Substitutions in a minibinder against a Weissella cibaria toxin

The target is a type II toxin-antitoxin system death-on-curing family toxin from Weissella cibaria.

Target sequence: MSQVKYLTAAEVLHLNETAIATLGGGNAGVQSPRAFDVVITQPQQIVFGQEMYPTIWLKAAYMMQQIVKTPVFVDGSKRTAMLVVQTFLTANGYDPRQIFLKMYRRLRLK

Starting binder sequence: MSKEKMKLRAKLLLKAMAYSDAKEDGDGEKEEKAKESFLETVKEVKADFLNIAKKNPDETEEEAKEEFKEILKLTLSMLGLDVEVED

Modelled complex:
């Protein structure tokens, strides 16, 4: 059974709260509730029987970009995005080592 | 994965990212502080993994130690960190 395990809204918010509690940098919480809902639901989107984001990597890249660009959260967007990527990839049995550092350094450079 | 373990893995990665950033920035004093903070977090997270195992009849102490070692190895590798961690 190769069903994708998606993060829940509660899990993603928990990661944002953890990022702020651990490293500081402002206040935790959702800045845009609509954007937050889109981040949670869009990677799962199926239209006319076709996945809009058909690979694990496209799903992860989508979530990372949307969390940072919108922004979704009051603070901690970059850190939260990387936590989401790690958690999503590992929950689905994928090894983040090959891509994680490249994604993180790209976010850091703005 | 349990919410408690998710939080612990997140804490470890966050501290590792802070250490990695300090190394990239080239500020030796900040790097040393970030390394110390990361190593302290390693000890705390390991202890918490073991405490979770004590409360779970389906998990042994050795399984928890191995799980933590794998998570630590993954975290260091994800950021290209080469740090000796004494247990």
């Amino acid at each position: 059974m190769s069903q994708v395990k998606y993060l829940t809204a509660a899990e993603v918010l928990h990661l944002n709260e953890t990022a702020i509690a651990t490293l500081g940098g402002g206040n935790a919480g959702v800045q845009s509730p609509r954007a937050f809902d889109v981040v949670i639901t869009q990677p799962q989107q199926i239209v006319f029987g076709q996945e809009m984001y058909p690979t694990i990597w496209l799903k992860a890249a989508y979530m990372m970009q949307q969390i940072v660009k919108t922004p979704v959260f009051v603070d901690g967007s970059k850190r939260t995005a990387m936590l989401v990527v790690q958690t999503f990839l590992t929950a689905n049995g994928y090894d983040p080592r090959q891509i994680f550092l490249k994604m993180y350094r790209r976010l850091r450079l703005k | 994965m349990s919410k408690e373990k998710m939080k612990l893995r997140a804490k470890l990665l966050l501290k590792a990212m802070a250490y990695s950033d300090a190394k990239e920035d080239g500020d030796g004093e900040k790097e040393e502080k970030a390394k110390e903070s990361f190593l302290e977090t390693v000890k705390e997270v390991k202890a918490d993994f073991l405490n979770i195992a004590k409360k779970n009849p389906d998990e042994t102490e050795e399984e928890a130690k191995e799980e933590f070692k794998e998570i630590l190895k993954l975290t260091l590798s994800m950021l290209g960190l080469d740090v000796e961690v004494e247990d």

All structures and binding effects described here are computed rather than measured.

The first design carries K7R+L79V, which lowers predicted binding relative to the starting binder, the initial baseline. In binder helix 1, Lys7 rests against target His14, whereas arginine only grazes His14 and Thr18. In helix 3, the shorter Val79 keeps target Tyr104 but loses Phe100. Binder Arg9 also loses its hydrogen bond to target Thr90. Either substitution could be responsible.

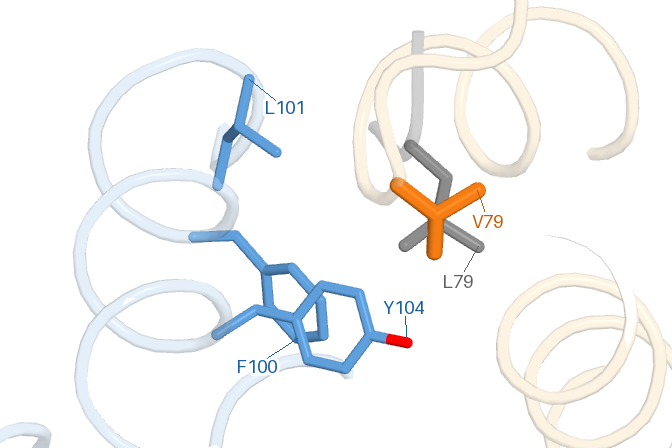
L79V beside target Phe100, Leu101 and Tyr104, with the old side chain gray, the new one orange and target residues blue. In every panel, a dashed line is a polar contact in that particular model; the text follows the consensus of the predictions, so the two can differ.

For A10I, the prediction is a large setback. Binder Ala10 sits against target Leu83, and isoleucine adds Leu15 and Thr18, but the Arg9 hydrogen bond to target Thr90 disappears. The branched side chain probably crowds a close fit, so more contact need not mean a better design.

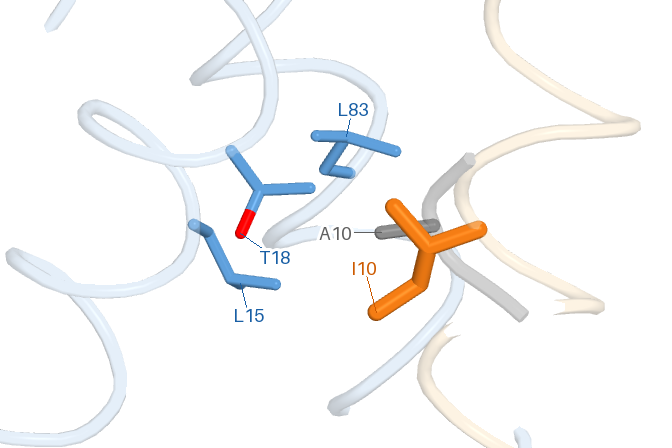
A10I with target Leu15, Thr18 and Leu83.

The modelled consequence of L14E+L74M is greatly weakened binding, with no reliable placement on the target. Binder Leu14 normally nestles among target Thr18, Ala19, Thr22, Leu23, Arg79 and Leu83, while Leu74 covers the target loop at Pro96 and Arg97. Burying a charge in the largely nonpolar Leu14 pocket is a plausible cost, although the substitutions are not separated.

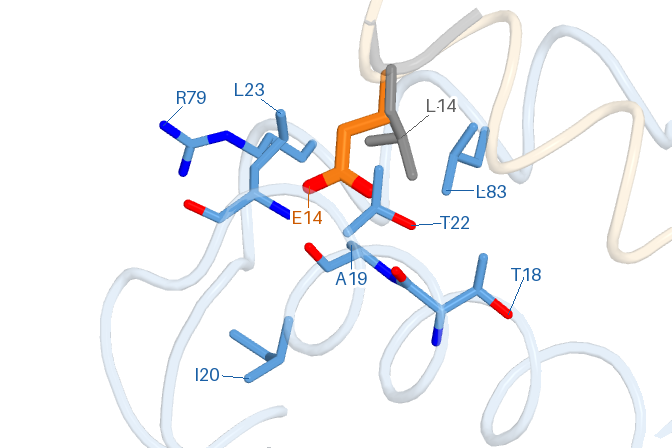
L14E, overlaid on the baseline pose, among target Thr18, Ala19, Ile20, Thr22, Leu23, Arg79 and Leu83.

The M17A change seems to hurt predicted binding badly, leaving the binder's position uncertain. Binder Met17 lies against target Met82 and Tyr104, and alanine is presumably too short to fill that hydrophobic space.

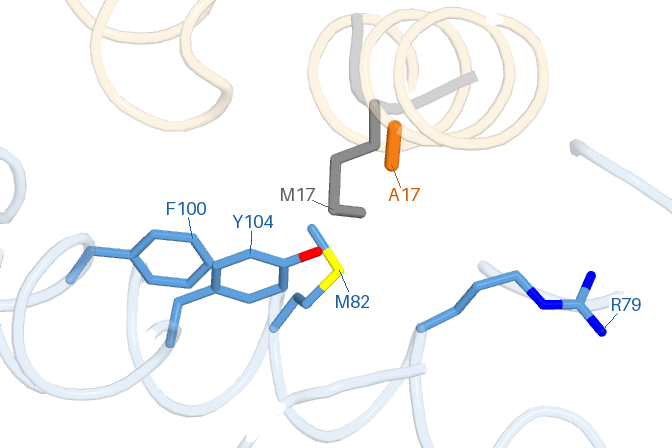
M17A with target Arg79, Met82, Phe100 and Tyr104.

At the same position, M17Y is predicted to disfavor binding. Tyrosine retains target Met82 and Tyr104, but binder Asp21 loses its hydrogen bond to Tyr104 and its packing against Tyr104 and Arg108. Despite gains elsewhere, including a hydrogen bond from binder Ser77 to target Arg97, the rigid ring appears to fit less well than flexible methionine.

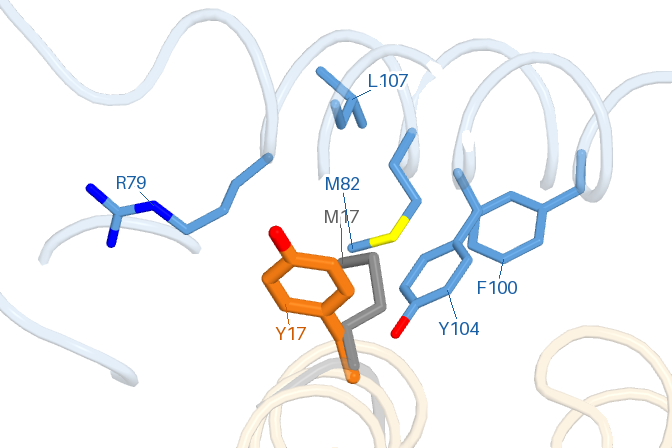
M17Y with target Arg79, Met82, Phe100, Tyr104 and Leu107.

Here K3I+F68Y raises predicted binding, and this design becomes the baseline. Near the start of helix 1, binder Lys3 only brushes target His14, whereas isoleucine settles against it, plausibly giving the ring a better nonpolar partner. Binder position 68 in helix 3 has no lasting target contact with either side chain. Neither substitution is tested alone, so the credit stays with the pair.

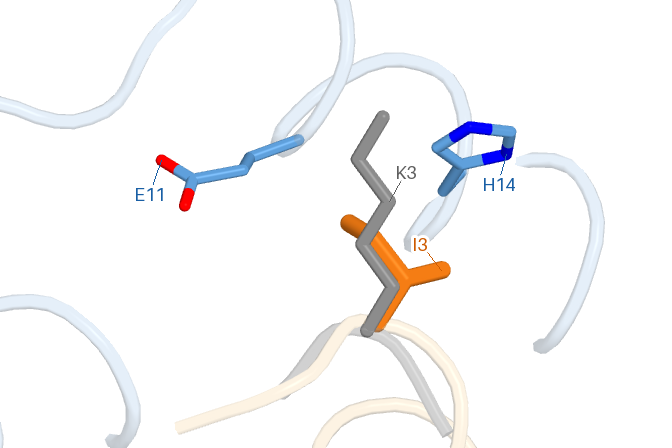
K3I near target Glu11 and His14.

S20A amounts to a neutral change in predicted binding. Neither serine nor alanine at this helix 1 position holds a contact with the target, which fits the result. The baseline keeps Ser20.

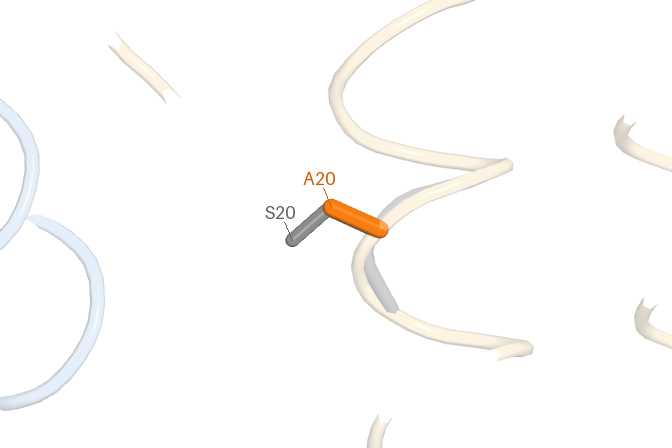
S20A, with no target residue close enough to show.

The expected consequence of K15S+L74N is weakened binding. Binder Lys15 leans on target Thr22, a contact serine gives up. Polar Asn74 loses leucine's hold on target Pro96 and only skims Arg97. The hydrogen bond from binder Arg9 to target Thr90 also goes, as does a salt bridge from binder Glu24 to target Arg108. Reduced packing at either substituted site could contribute.

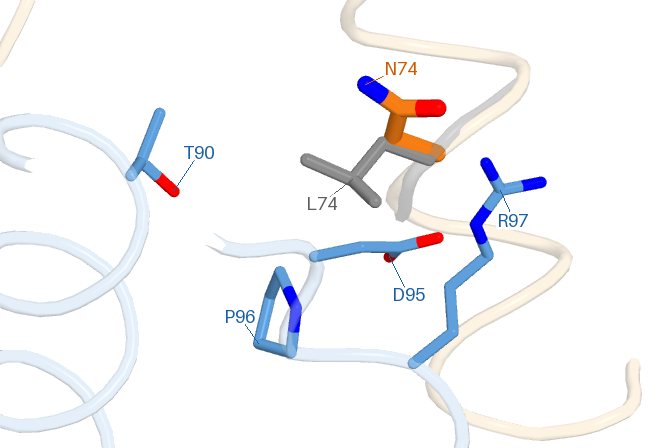
L74N near target Thr90, Asp95, Pro96 and Arg97.

The L14S change seems to hurt substantially in the prediction. Binder Ser14 forms a hydrogen bond to target Thr22 and a backbone hydrogen bond with Arg79, but leucine's packing against Thr18, Ala19, Leu23 and Leu83 is lost. The new polar bonds apparently cannot make up for an underfilled pocket.

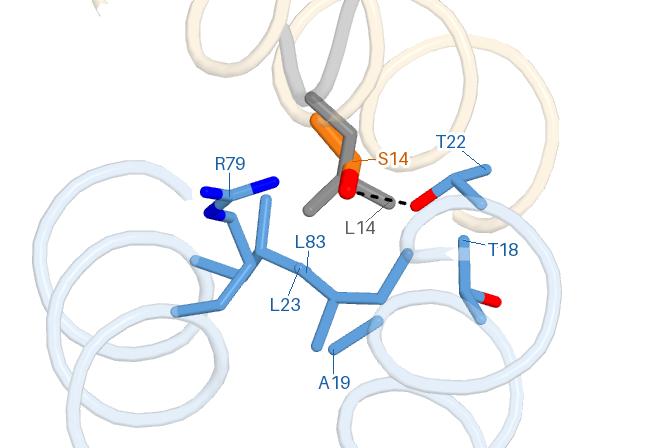
L14S among target Thr18, Ala19, Thr22, Leu23, Arg79 and Leu83.

Within the binding region, L13K+E24P strongly disfavors modelled binding and yields no trustworthy arrangement of the complex. In the baseline, binder Leu13 meets target Leu83, Gln86 and Phe100, and Glu24 pairs with target Arg108. Lysine brings charge to a hydrophobic patch, while proline removes the acid and may distort helix 1. Either could account for the loss.

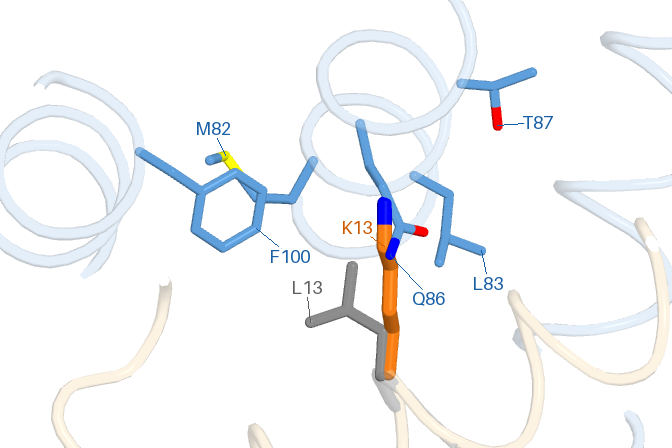
L13K, overlaid on the baseline pose, with target Met82, Leu83, Gln86, Thr87 and Phe100.

Here R9W+K11R lowers predicted binding sharply. Binder Arg9 lies along target Gln86 and donates a hydrogen bond to Thr90; tryptophan touches both without making that bond. Binder position 11 remains in marginal contact with target Thr18 and Thr22. The visible difference is at position 9, though that does not clear K11R.

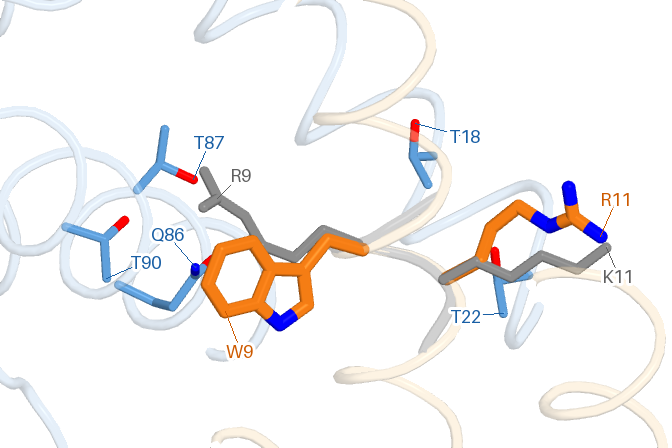
R9W+K11R with target Thr18, Thr22, Gln86, Thr87 and Thr90.

The computed verdict on L14Y+E24D is a major setback, with no dependable pose. Tyrosine may be too bulky and polar for the pocket that binder Leu14 fills, and the shorter aspartate may struggle to reach target Arg108. Without a pose, both explanations remain tentative.

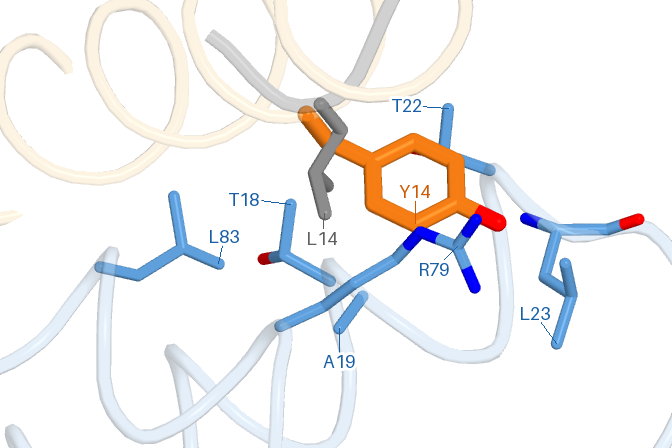
L14Y among target Thr18, Ala19, Thr22, Leu23, Arg79 and Leu83.

T75S+M78F, in helix 3, results in much weaker predicted binding. Binder Met78 spans target Gln86, Pro96, Arg97 and Phe100, whereas phenylalanine shifts to Phe100, Leu101 and Tyr104. Binder Leu79 loses target Tyr104 and Met17 loses target Met82, suggesting that the ring disturbs neighboring packing. Ser75 also drops threonine's faint contact with target Gln86, and its share of the loss is unknown.

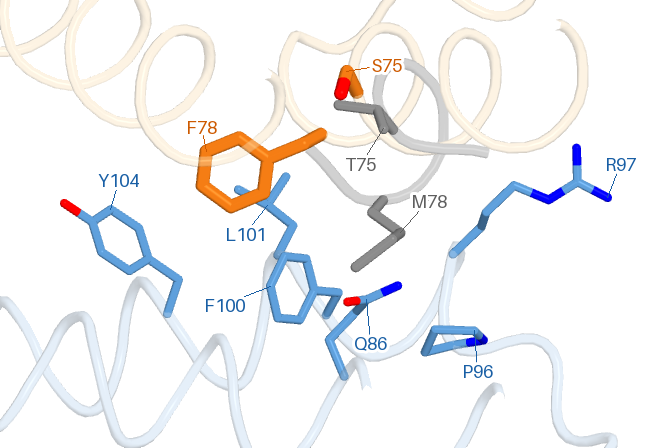
T75S+M78F with target Gln86, Pro96, Arg97, Phe100, Leu101 and Tyr104.

The M17I+D25Q change seems to do considerable harm to predicted binding. Binder Ile17 still reaches target Met82 and Tyr104, but neutral Gln25 gives up aspartate's salt bridge with target Arg108. The missing charge pair, the branched shape at position 17, or both may be to blame.

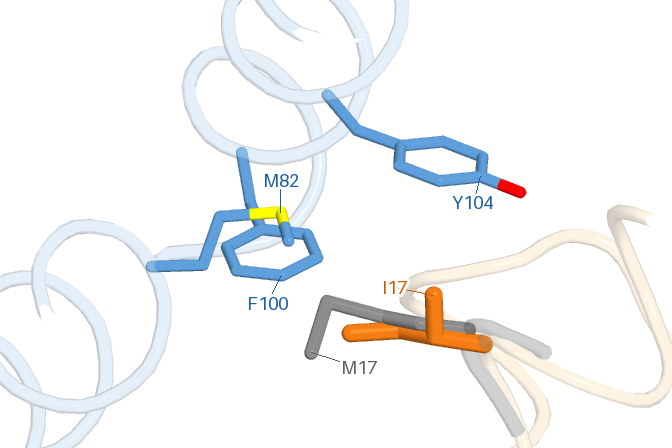
M17I with target Met82, Phe100 and Tyr104.

K11Q+L14Y is predicted to disfavor binding heavily, and the complex cannot be modelled with confidence. Binder Lys11 has only glancing contact with target Thr18 and Thr22 to lose. With a similar result for both designs containing Tyr14, poor fit in the Leu14 pocket is the likelier cause.

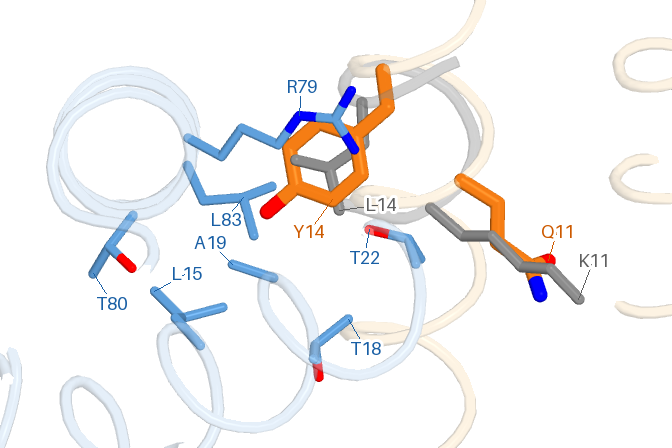
K11Q+L14Y with target Leu15, Thr18, Ala19, Thr22, Arg79, Thr80 and Leu83.

Here K73D raises predicted binding and joins K3I+F68Y in the baseline. Neither side chain at this helix 3 position makes a persistent target contact, so the contacts do not explain the gain. Longer-range attraction to basic target residues such as Arg97 is one possibility.

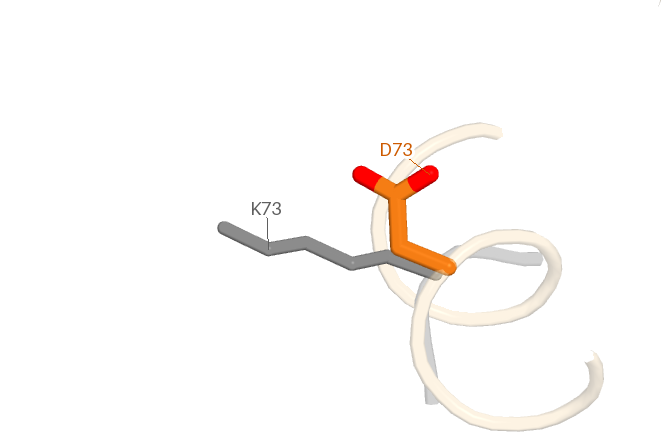
K73D, with no target residue close enough to show.

R9K+S20A comes out as a predicted setback. Binder Lys9 preserves both the packing against target Gln86 and the hydrogen bond to Thr90, and position 20 still makes no stable contact. S20A alone was neutral on the previous baseline, which casts suspicion on R9K, but the contacts reveal no cause.

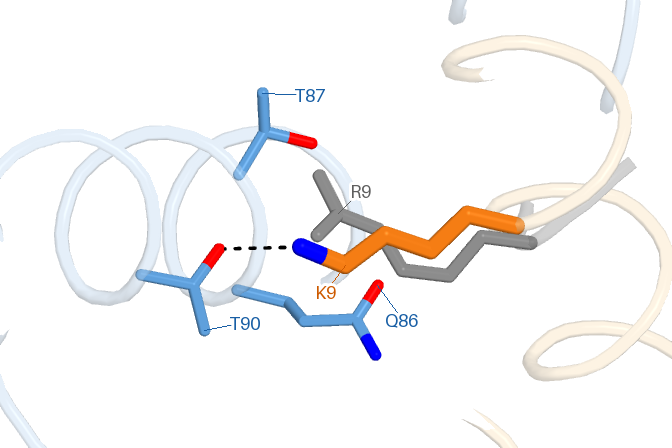
R9K with target Gln86, Thr87 and Thr90.

The computed consequence of D21E is weakened binding. Binder Asp21 forms a hydrogen bond with target Tyr104 and a salt bridge with Arg108. Glutamate keeps the Tyr104 bond but moves its salt bridge to target Arg79, retaining packing and making a backbone hydrogen bond at Arg108. The shorter acid seems better matched to this spacing.

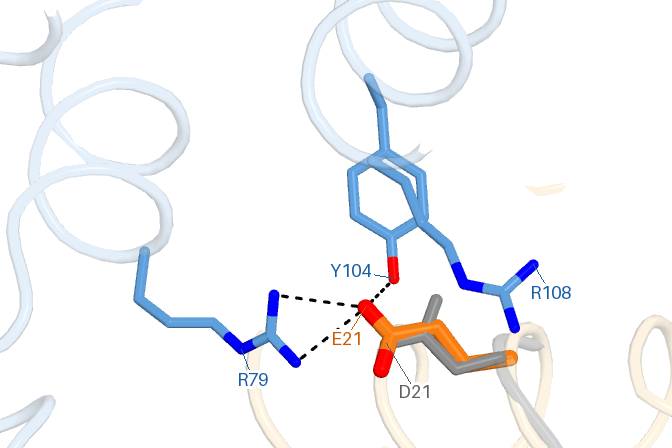
D21E with target Arg79, Tyr104 and Arg108.

The best design overall carries K3I+F68Y+K73D. It is predicted to bind far better than the starting binder, and its interface is modelled with confidence.

Final binder sequence: MSIEKMKLRAKLLLKAMAYSDAKEDGDGEKEEKAKESFLETVKEVKADFLNIAKKNPDETEEEAKEEYKEILDLTLSMLGLDVEVED

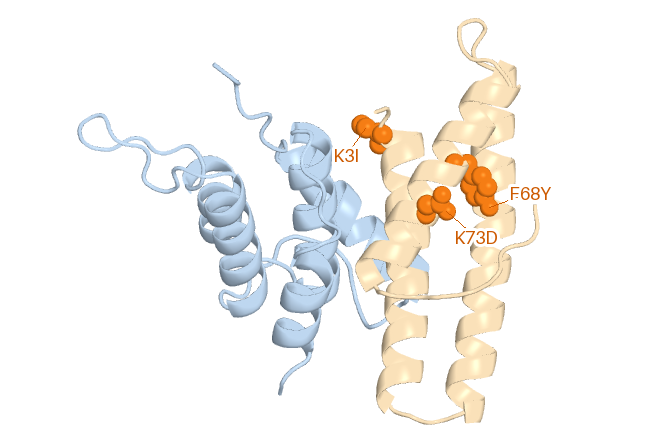
The final complex, with the target pale blue, the binder pale orange and side chains that differ from the start as orange spheres.

The predictions favor a closely fitted hydrophobic core on binder helix 1: small Ala10 against target Leu83, Leu14 in the pocket between target Thr18, Leu23 and Leu83, and flexible Met17 against target Met82 and Tyr104. With less direct evidence, they also favor nonpolar binder Leu13, Leu74, Met78 and Leu79 across the target surface formed by Pro96, Arg97, Phe100 and Tyr104.

Around that core, the preferred designs keep binder Arg9 bonded to target Thr90, and the short acids Asp21 and Asp25 paired with target Arg108. The predicted gains come at the periphery, from binder Ile3 against target His14 together with Tyr68, and from Asp73. The predictions argue against enlarging position 10, shrinking 14 or 17, placing charges or aromatic rings in the core's aliphatic positions, and lengthening Asp21, even when a substitution adds contacts.